# Designing a minibinder against a tRNA-modifying enzyme

A protein surface that mixes exposed strand backbone, hydrophobic patches and charged side chains poses a chemical problem: how can a partner bury the greasy parts without stranding polar groups away from water? Here that surface belongs to tRNA-2-methylthio-N(6)-dimethylallyladenosine synthase from Clostridium, and the partner is a 66-residue minibinder.

Target sequence, possibly one domain of the enzyme: MNRRYTKEQIIDLVDRVRSRIPDVAITTDIIVGFPGETEEDFQDTLEVMRACKFDSAFSFIYSIRTGTPAAAMENQIPDEIKHDRLNRLLDVLRDISFGLNSKYEGRVLPVLVEEPSKNNTDRLSGRTETGKLVNFEGSFDHIGQIVNVKITKSGSFSLTGVEI

Starting binder: MSFPREGETVEELRERNRREMQKIREALADAFGMTIEELEASKDEDIDLDQRILGPNKIHLRFRLR

Structure prediction before any mutation:
């Protein structure tokens, strides 16, 4: 027995979860270009993303797998449309993440120090309790330890800070 | 997974995580309007949502619009 969920029902559910679990990080998966997806369906997906403001969304283009039921379905989506929809989705998600991450500026967060930063090997990288990536100035002797980092700048995909 | 608190043993951390995970499971069941048993049995077959608790303050919800 399948239950139908509208975009409004999903938004309400996420609101109820957040009211009961303050400060919860919610992640999701999104598949773009499943056979039969209309532009209206895709716009509904974008509306859900904007309203729910997921902390992370793992985005995938639907890939045809030979021999699966989906591969035999009518209304296959052209690859050009799939890539266009993915790009439009990633733009929306980037803006959402930027807005969410900006709330951390000025805050001190515990960070598990993992390794030298890929983008600047004079810095460290690590992750918060919820898995948020942080690049920061700090002691390389602290790799493997949890340190406090003051967040000085935010971006769409990471935070920047200084170990204190 | 929650970071350990100052002075907290590994066993104390595990117990705190267990209690926090249970609270999250109860809150999710309430949000879905279900018992915990119903929620755990309601995978993809009955709901287009797939819920997964990833830690005391992190969950994963899969959505599929209809």
């Amino acid at each position: 027995m399948n239950r139908r969920y509208t975009k409004e029902q999903i938004i309400d559910l996420v609101d109820r979860v957040r009211s009961r679990i303050p400060d919860v990080a919610i992640t999701t998966d999104i598949i773009v270009g499943f056979p039969g997806e209309t532009e209206e369906d895709f716009q509904d997906t974008l509306e859900v993303m904007r309203a729910c403001k997921f902390d992370s969304a793992f985005s995938f283009i639907y890939s045809i797998r030979t021999g699966t039921p989906a591969a035999a379905m009518e209304n296959q989506i052209p690859d050009e449309i799939k890539h266009d929809r993915l790009n439009r989705l990633l733009d929306v998600l980037r803006d959402i993440s930027f807005g969410l991450n900006s709330k951390y500026e000025g805050r001190v967060l515990p960070v598990l120090v993992e390794e030298p930063s890929k983008n600047n090997t004079d810095r460290l990288s690590g992750r918060t309790e919820t898995g948020k990536l942080v690049n920061f100035e700090g002691s390389f002797d602290h790799i493997g330890q949890i340190v406090n980092v003051k967040i000085t700048k935010s971006g769409s995909f990471s935070l920047t800070g200084v170990e204190i | 997974m929650s970071f350990p608190r100052e002075g907290e043993t590994v066993e104390e951390l595990r117990e705190r995580n267990r209690r926090e995970m249970q609270k999250i499971r109860e809150a999710l069941a309430d949000a879905f309007g279900m018992t915990i048993e119903e929620l755990e049995a309601s995978k993809d077959e009955d709901i287009d949502l797939d819920q997964r608790i990833l830690g005391p303050n992190k969950i994963h919800l899969r959505f599929r619009l209809r």

Every structure and outcome here is computed, and nothing has been measured. Each mutant is built from and compared with the running best, initially the starting binder. Residues belong to the binder unless marked as the target's.

## Mutant 1

Problem: What do the loop mutations Gly33Asp and Leu65Ile do?

Solution: Predicted affinity rises, and this mutant becomes the running best. Ile65 keeps hydrophobic contact with target Ile10 and Val48 but leaves target Lys7, Asp44 and Thr45. Asp33 has no steady partner. Elsewhere, Asp46 and Asp48 engage target Tyr5, so the gain may be indirect.

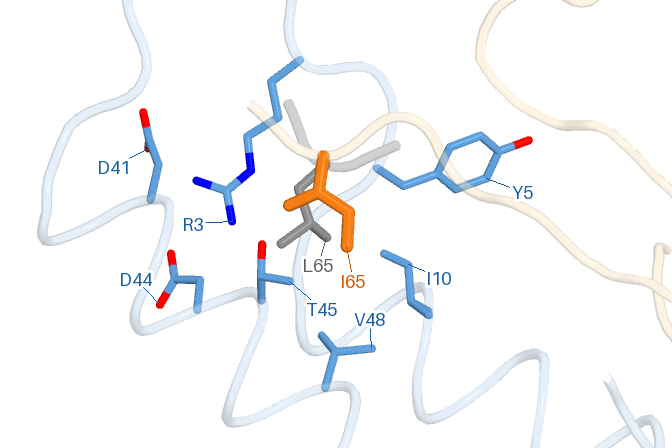
Leu65Ile near target Ile10 and Val48, with the old side chain gray, the new one orange and target residues blue. Each close-up shows one of several predicted models, with close polar atoms joined by dashes; the text goes by what most predictions agree on, which may be fewer bonds.

## Mutant 2

Problem: How does the binder fare with Phe32Asp, Leu54Ile, Ile59Tyr and Arg66Lys?

Solution: It is predicted to bind far worse, in a different pose. Asp32 trades hydrophobic contact with target Leu13 for a salt bridge to target Arg3. Tyr59 abandons the backbone pairing with target Ala25 and Thr27 and moves to target Thr45, Val48 and Met49. The new contacts apparently cannot replace the old.

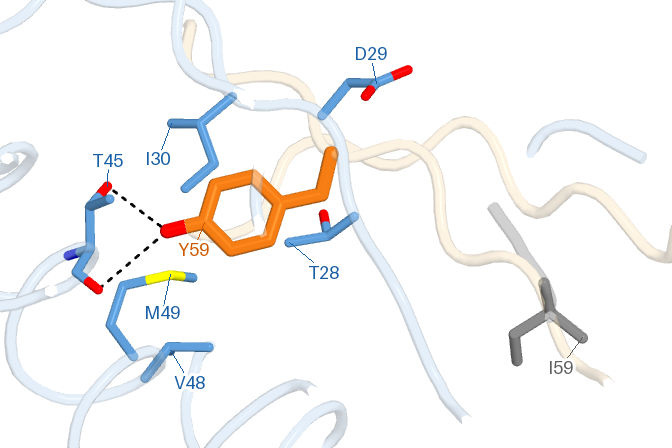
Ile59Tyr near target Thr45, Val48 and Met49, with the old binder laid onto the new pose.

## Mutant 3

Problem: What follows from Phe3Leu with Ala27Glu?

Solution: The pair is strongly disfavored by the calculation, which finds no reliable placement. Phe3 had covered a patch including target Pro110, Val111, Leu112 and Ile146, while helical Ala27 faced target Ile21. Shrinking the first or putting charge beside the second could each be costly.

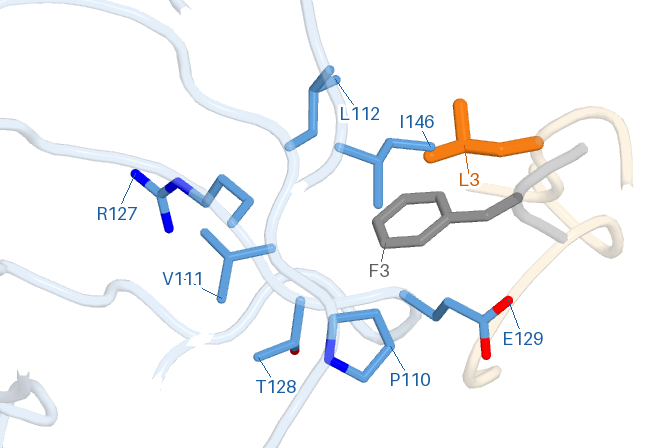
Phe3Leu laid onto the earlier pose, near target Pro110, Leu112 and Ile146.

## Mutant 4

Problem: And if Phe3Leu comes with Ile65Leu?

Solution: The modelled interaction gets weaker. Leu3 retains target Pro110, Glu129 and Ile146 but loses target Val111, Leu112 and Thr128, while Leu65 regains target Asp44 and Thr45. Losing the broad aromatic ring is a plausible, unisolated cause.

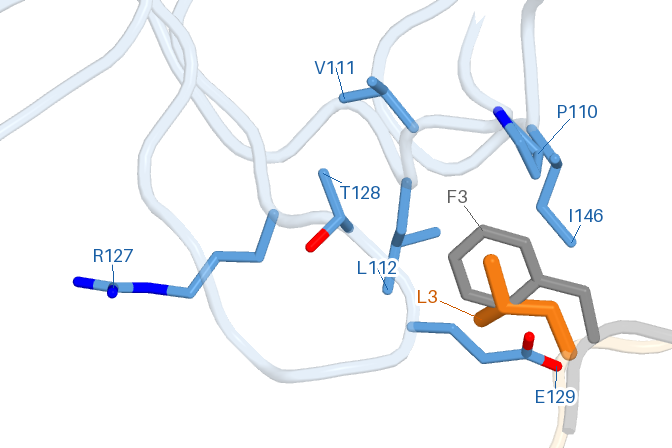
Phe3Leu beside target Pro110, Glu129 and Ile146.

## Mutant 5

Problem: What is the effect of Ile47Pro and Lys58Arg?

Solution: The combination is predicted to be neutral, and the running best stays. Loop position 47 has no steady target contact either way. On the second strand, Arg58 preserves lysine's charge and hydrogen bond to the target Thr130 backbone, while its side chain shifts from target Ala25 to Thr130.

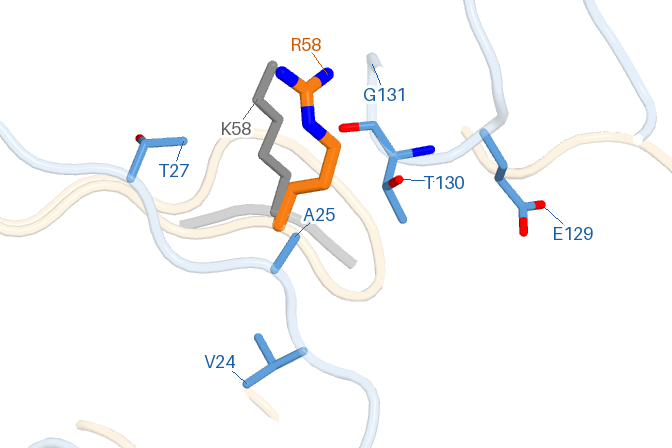
Lys58Arg near target Ala25 and Thr130.

## Mutant 6

Problem: How do Phe32Leu, Asp50Pro, Lys58Arg and Ile65Leu behave together?

Solution: Predicted affinity falls, and the pose changes. Leu32 still meets target Leu13, but Arg58 moves to target Ile31 and Phe34, and Leu65 leaves target Ile10 and Val48. Pro50 has no steady partner, though lacking a backbone NH it may disturb the first strand.

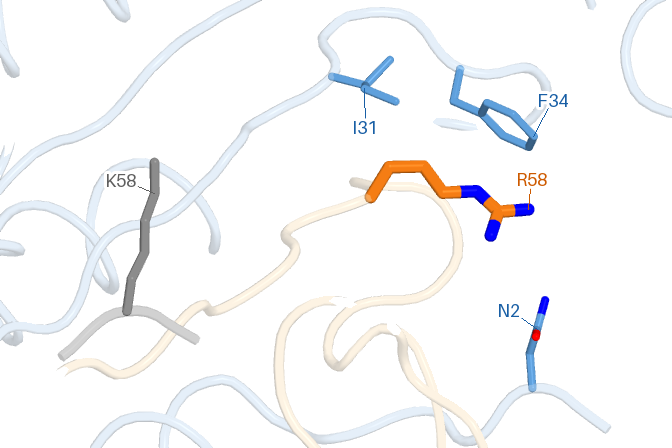
Lys58Arg near target Ile31 and Phe34, with the old binder laid onto the new pose.

## Mutant 7

Problem: What about Asp48Lys, Lys58Arg and Arg64Gln?

Solution: This set is predicted to be deleterious. Asp48 lay against target Arg4 and Tyr5, whereas Lys48 meets target Arg3, and Asp46 loses its hydrogen bond to target Tyr5. A positive charge may suit this arginine-bearing loop poorly. Gln64, like the arginine it replaces, only grazes the target.

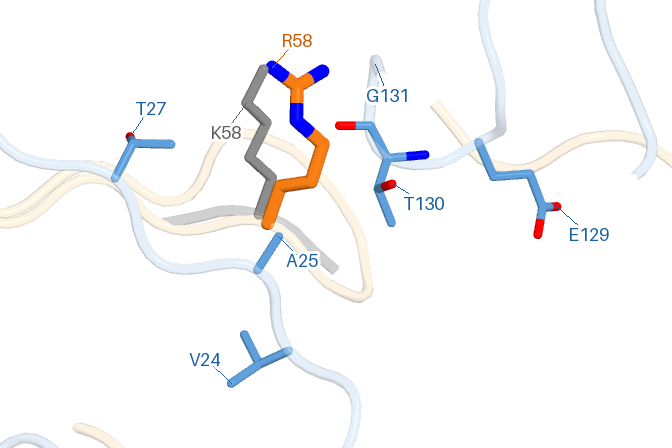
Lys58Arg with target Ala25, Glu129 and Thr130.

## Mutant 8

Problem: What happens with Ile59Val and Phe63Val, both on the second strand?

Solution: The mutant is predicted to bind worse. Val59 keeps the backbone pairing but loses target Ile26. Val63 keeps target Ile10 and picks up target Phe54, yet gives up target Tyr5 and Leu13. The smaller side chains probably fill this hydrophobic surface less well.

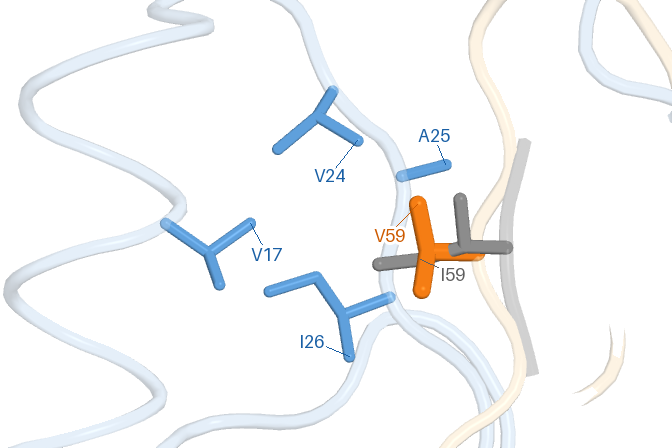
Ile59Val near target Val24 and Ile26.

## Mutant 9

Problem: Where do Phe3Leu, Leu49Arg, Asn57Phe and Ile59Thr lead?

Solution: The modelled interaction gets weaker, and the binder docks differently. Phe57 and Thr59 no longer pair with the target Ala25 backbone, Arg49 leaves target Tyr5, and Leu3 again misses target Leu112. Phe57 finds target Ile10 and Val48, suggesting that an added hydrophobe can favor another pose.

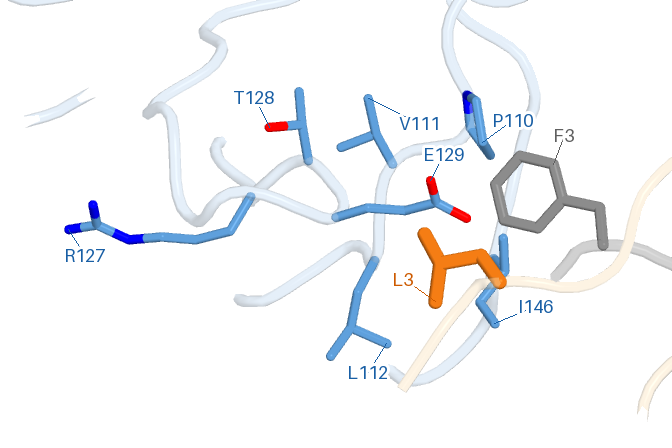
Phe3Leu alongside target Pro110, Val111 and Leu112.

## Mutant 10

Problem: What do Phe32Val and Leu61Ser change?

Solution: Predicted affinity falls sharply, and no trustworthy complex emerges. Phe32 had rested on target Leu13, and Leu61 on target Ile26 within the paired strand. Serine can still make backbone hydrogen bonds, so lost hydrophobic bulk or weaker strand structure may be responsible.

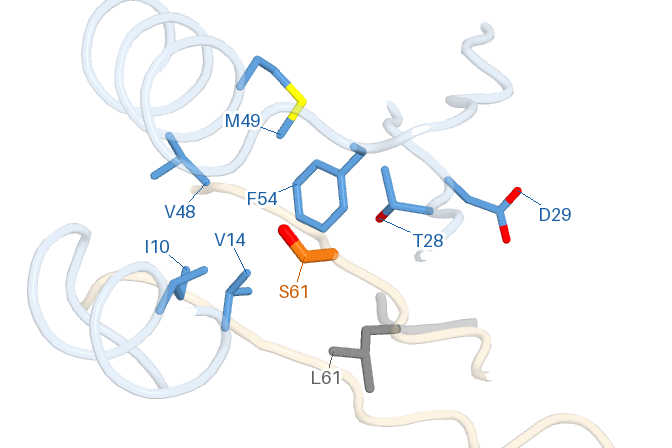
Leu61Ser laid onto the earlier pose, near target Val14, Thr28 and Phe54.

## Mutant 11

Problem: How are Ala27Ser, Ala31Met, Arg64Phe and Arg66Tyr received?

Solution: They are predicted to be strongly deleterious, leaving the pose uncertain. Ala27 had touched target Ile21, and Ala31 target Arg16 and Val17, so polarity or bulk may fit badly there. The arginines made only glancing contacts, which explain little.

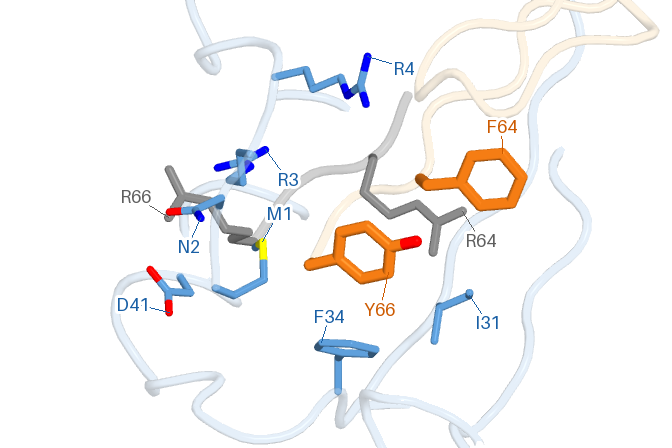
Arg66Tyr and Arg64Phe near target Arg4, Phe34 and Asp41.

## Mutant 12

Problem: What results from Phe32Leu, Asp48Glu and Lys58Arg?

Solution: The trio is disfavored by the calculation. Leu32 keeps target Leu13, while Arg58 only brushes the target. Glu48 reaches target Arg3 and Arg4 but loses target Tyr5, as does Asp46. Since the charge is preserved, side-chain length may matter at position 48.

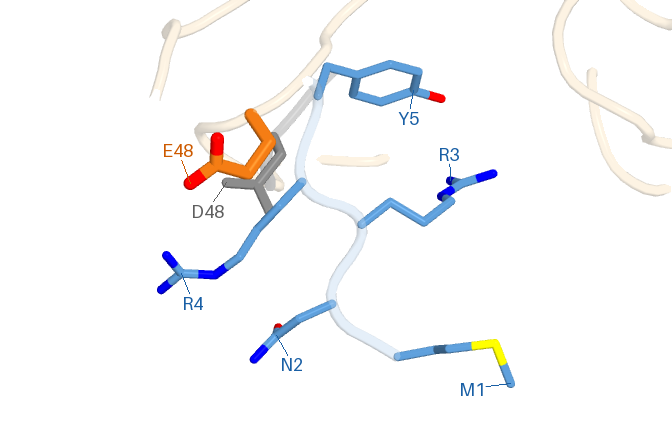
Asp48Glu near target Arg3, Arg4 and Tyr5.

## Mutant 13

Problem: What comes of Phe3Tyr, Leu28Ile, Ala31Tyr and Asn57Tyr?

Solution: The modelled interaction gets much weaker, and the pose shifts. Tyr3 keeps phenylalanine's contacts and adds backbone partners at target Arg127 and Thr128, so the trouble may lie elsewhere. Ile28 loosens from target Val17, Tyr31 slides toward target Asp12 and Leu13, and Tyr57 abandons the pairing with target Ala25.

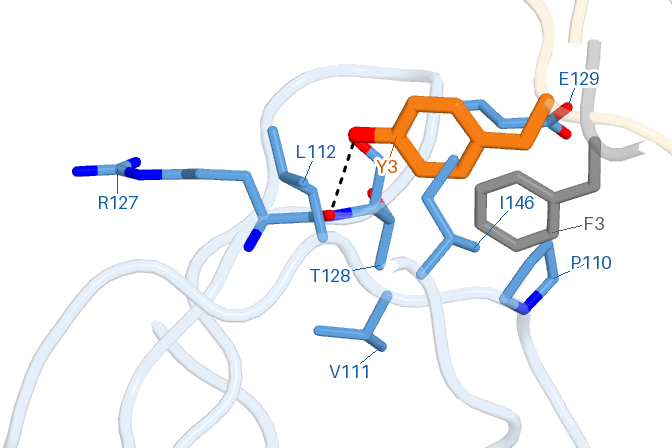
Phe3Tyr with target Leu112, Arg127 and Thr128.

## Mutant 14

Problem: How do Ile24Ala, Phe32Leu, Ile47Pro and Ile65Leu fare?

Solution: The mutant is predicted to bind better and becomes the running best. Ala24 largely withdraws from target Ile21, Leu32 holds target Leu13, and Leu65 exchanges target Ile10 for Asp44. Elsewhere, Asp30 gains a salt bridge to target Arg16 and Leu49 reaches target Leu13. The helix may settle better, but no single mutation can claim the credit.

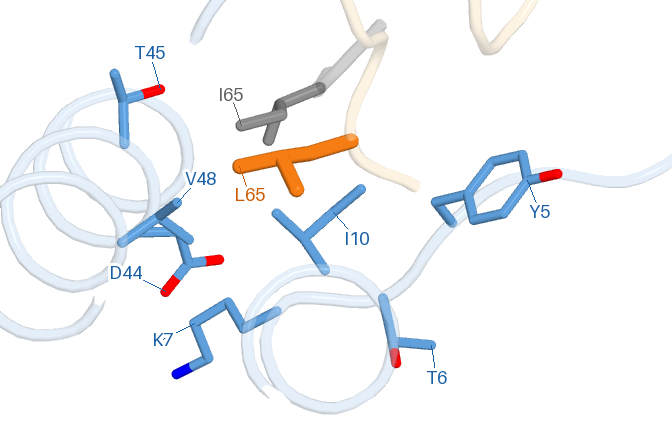
Ile65Leu near target Ile10, Asp44 and Val48.

## Mutant 15

Problem: What is the result of Met1Lys, Ala31Tyr and Leu61Ala?

Solution: Predicted affinity falls steeply, with no dependable docking. Met1 hardly met the target, but Leu61 had contacted target Leu13 and Ile26, and Ala31 sat against target Arg16. A cavity at 61 and crowding at 31 are both plausible.

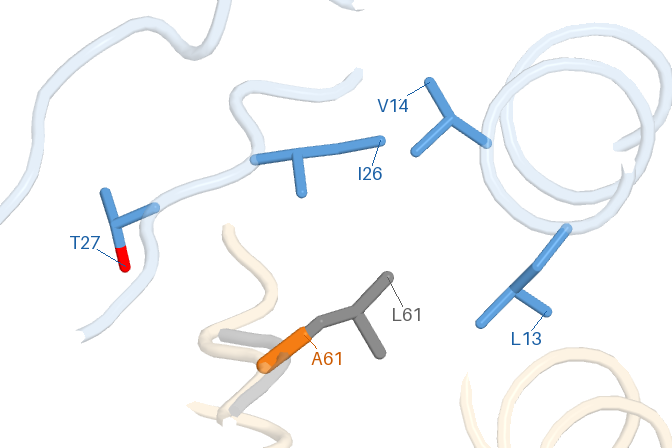
Leu61Ala near target Leu13 and Ile26.

## Mutant 16

Problem: What do Asp30Asn, Ala31Gly and Lys58Arg bring?

Solution: They are predicted to be beneficial and are carried forward. Asn30 gives up salt bridges to target Arg16 and Arg20, yet keeps its backbone hydrogen bond to the former and rests against the latter. Gly31 makes only faint contact, and Arg58 settles on target Thr130. These contacts do not readily explain the gain.

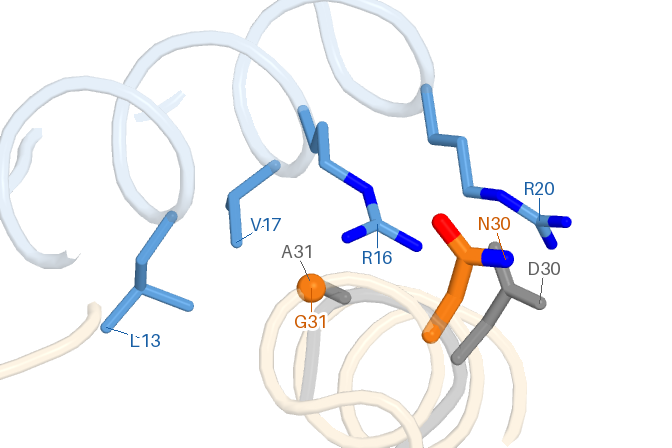
Asp30Asn and Ala31Gly facing target Arg16 and Arg20.

## What this target wants

Mutant 16 is the overall best, predicted to bind far better than the start.

Final binder: MSFPREGETVEELRERNRREMQKAREALANGLDMTIEELEASKDEDPDLDQRILGPNRIHLRFRLR

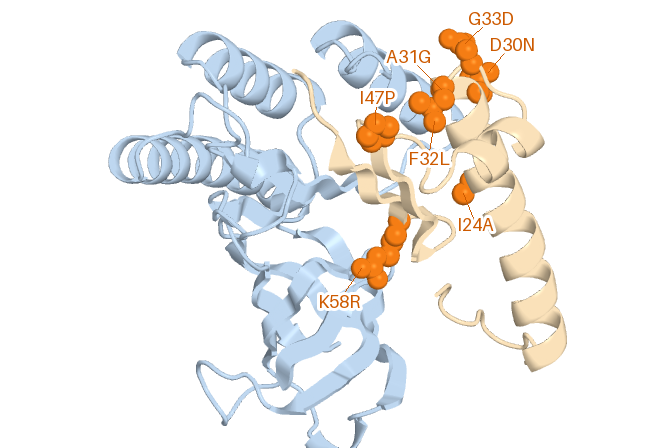
The final complex, with the target pale blue, the binder pale orange and side chains that differ from the start as orange spheres.

Because mutations always come in groups, these preferences are inferences. The predictions favor a strand whose backbone at 57, 59 and 61 pairs with target Ala25 and Thr27. Ile59, Leu61 and Phe63 supply hydrophobic bulk, while His60 hydrogen-bonds to target Thr27 and Asp29. Position 65 takes leucine or isoleucine against target Val48, and aromatic Phe3 covers the patch around target Leu112.

On the helix, the calculation favors small residues at 27 and 31 and a hydrophobe at 32 for target Leu13. Short acidic side chains suit the loops: Asp33 ends up salt-bridged to target Arg16, while Asp46 and Asp48 meet target Tyr5.

The predictions argue against shrinking Phe3 or the strand's hydrophobes, adding bulk at 31, placing aromatics at 57, replacing Asp48, or putting proline in the first strand.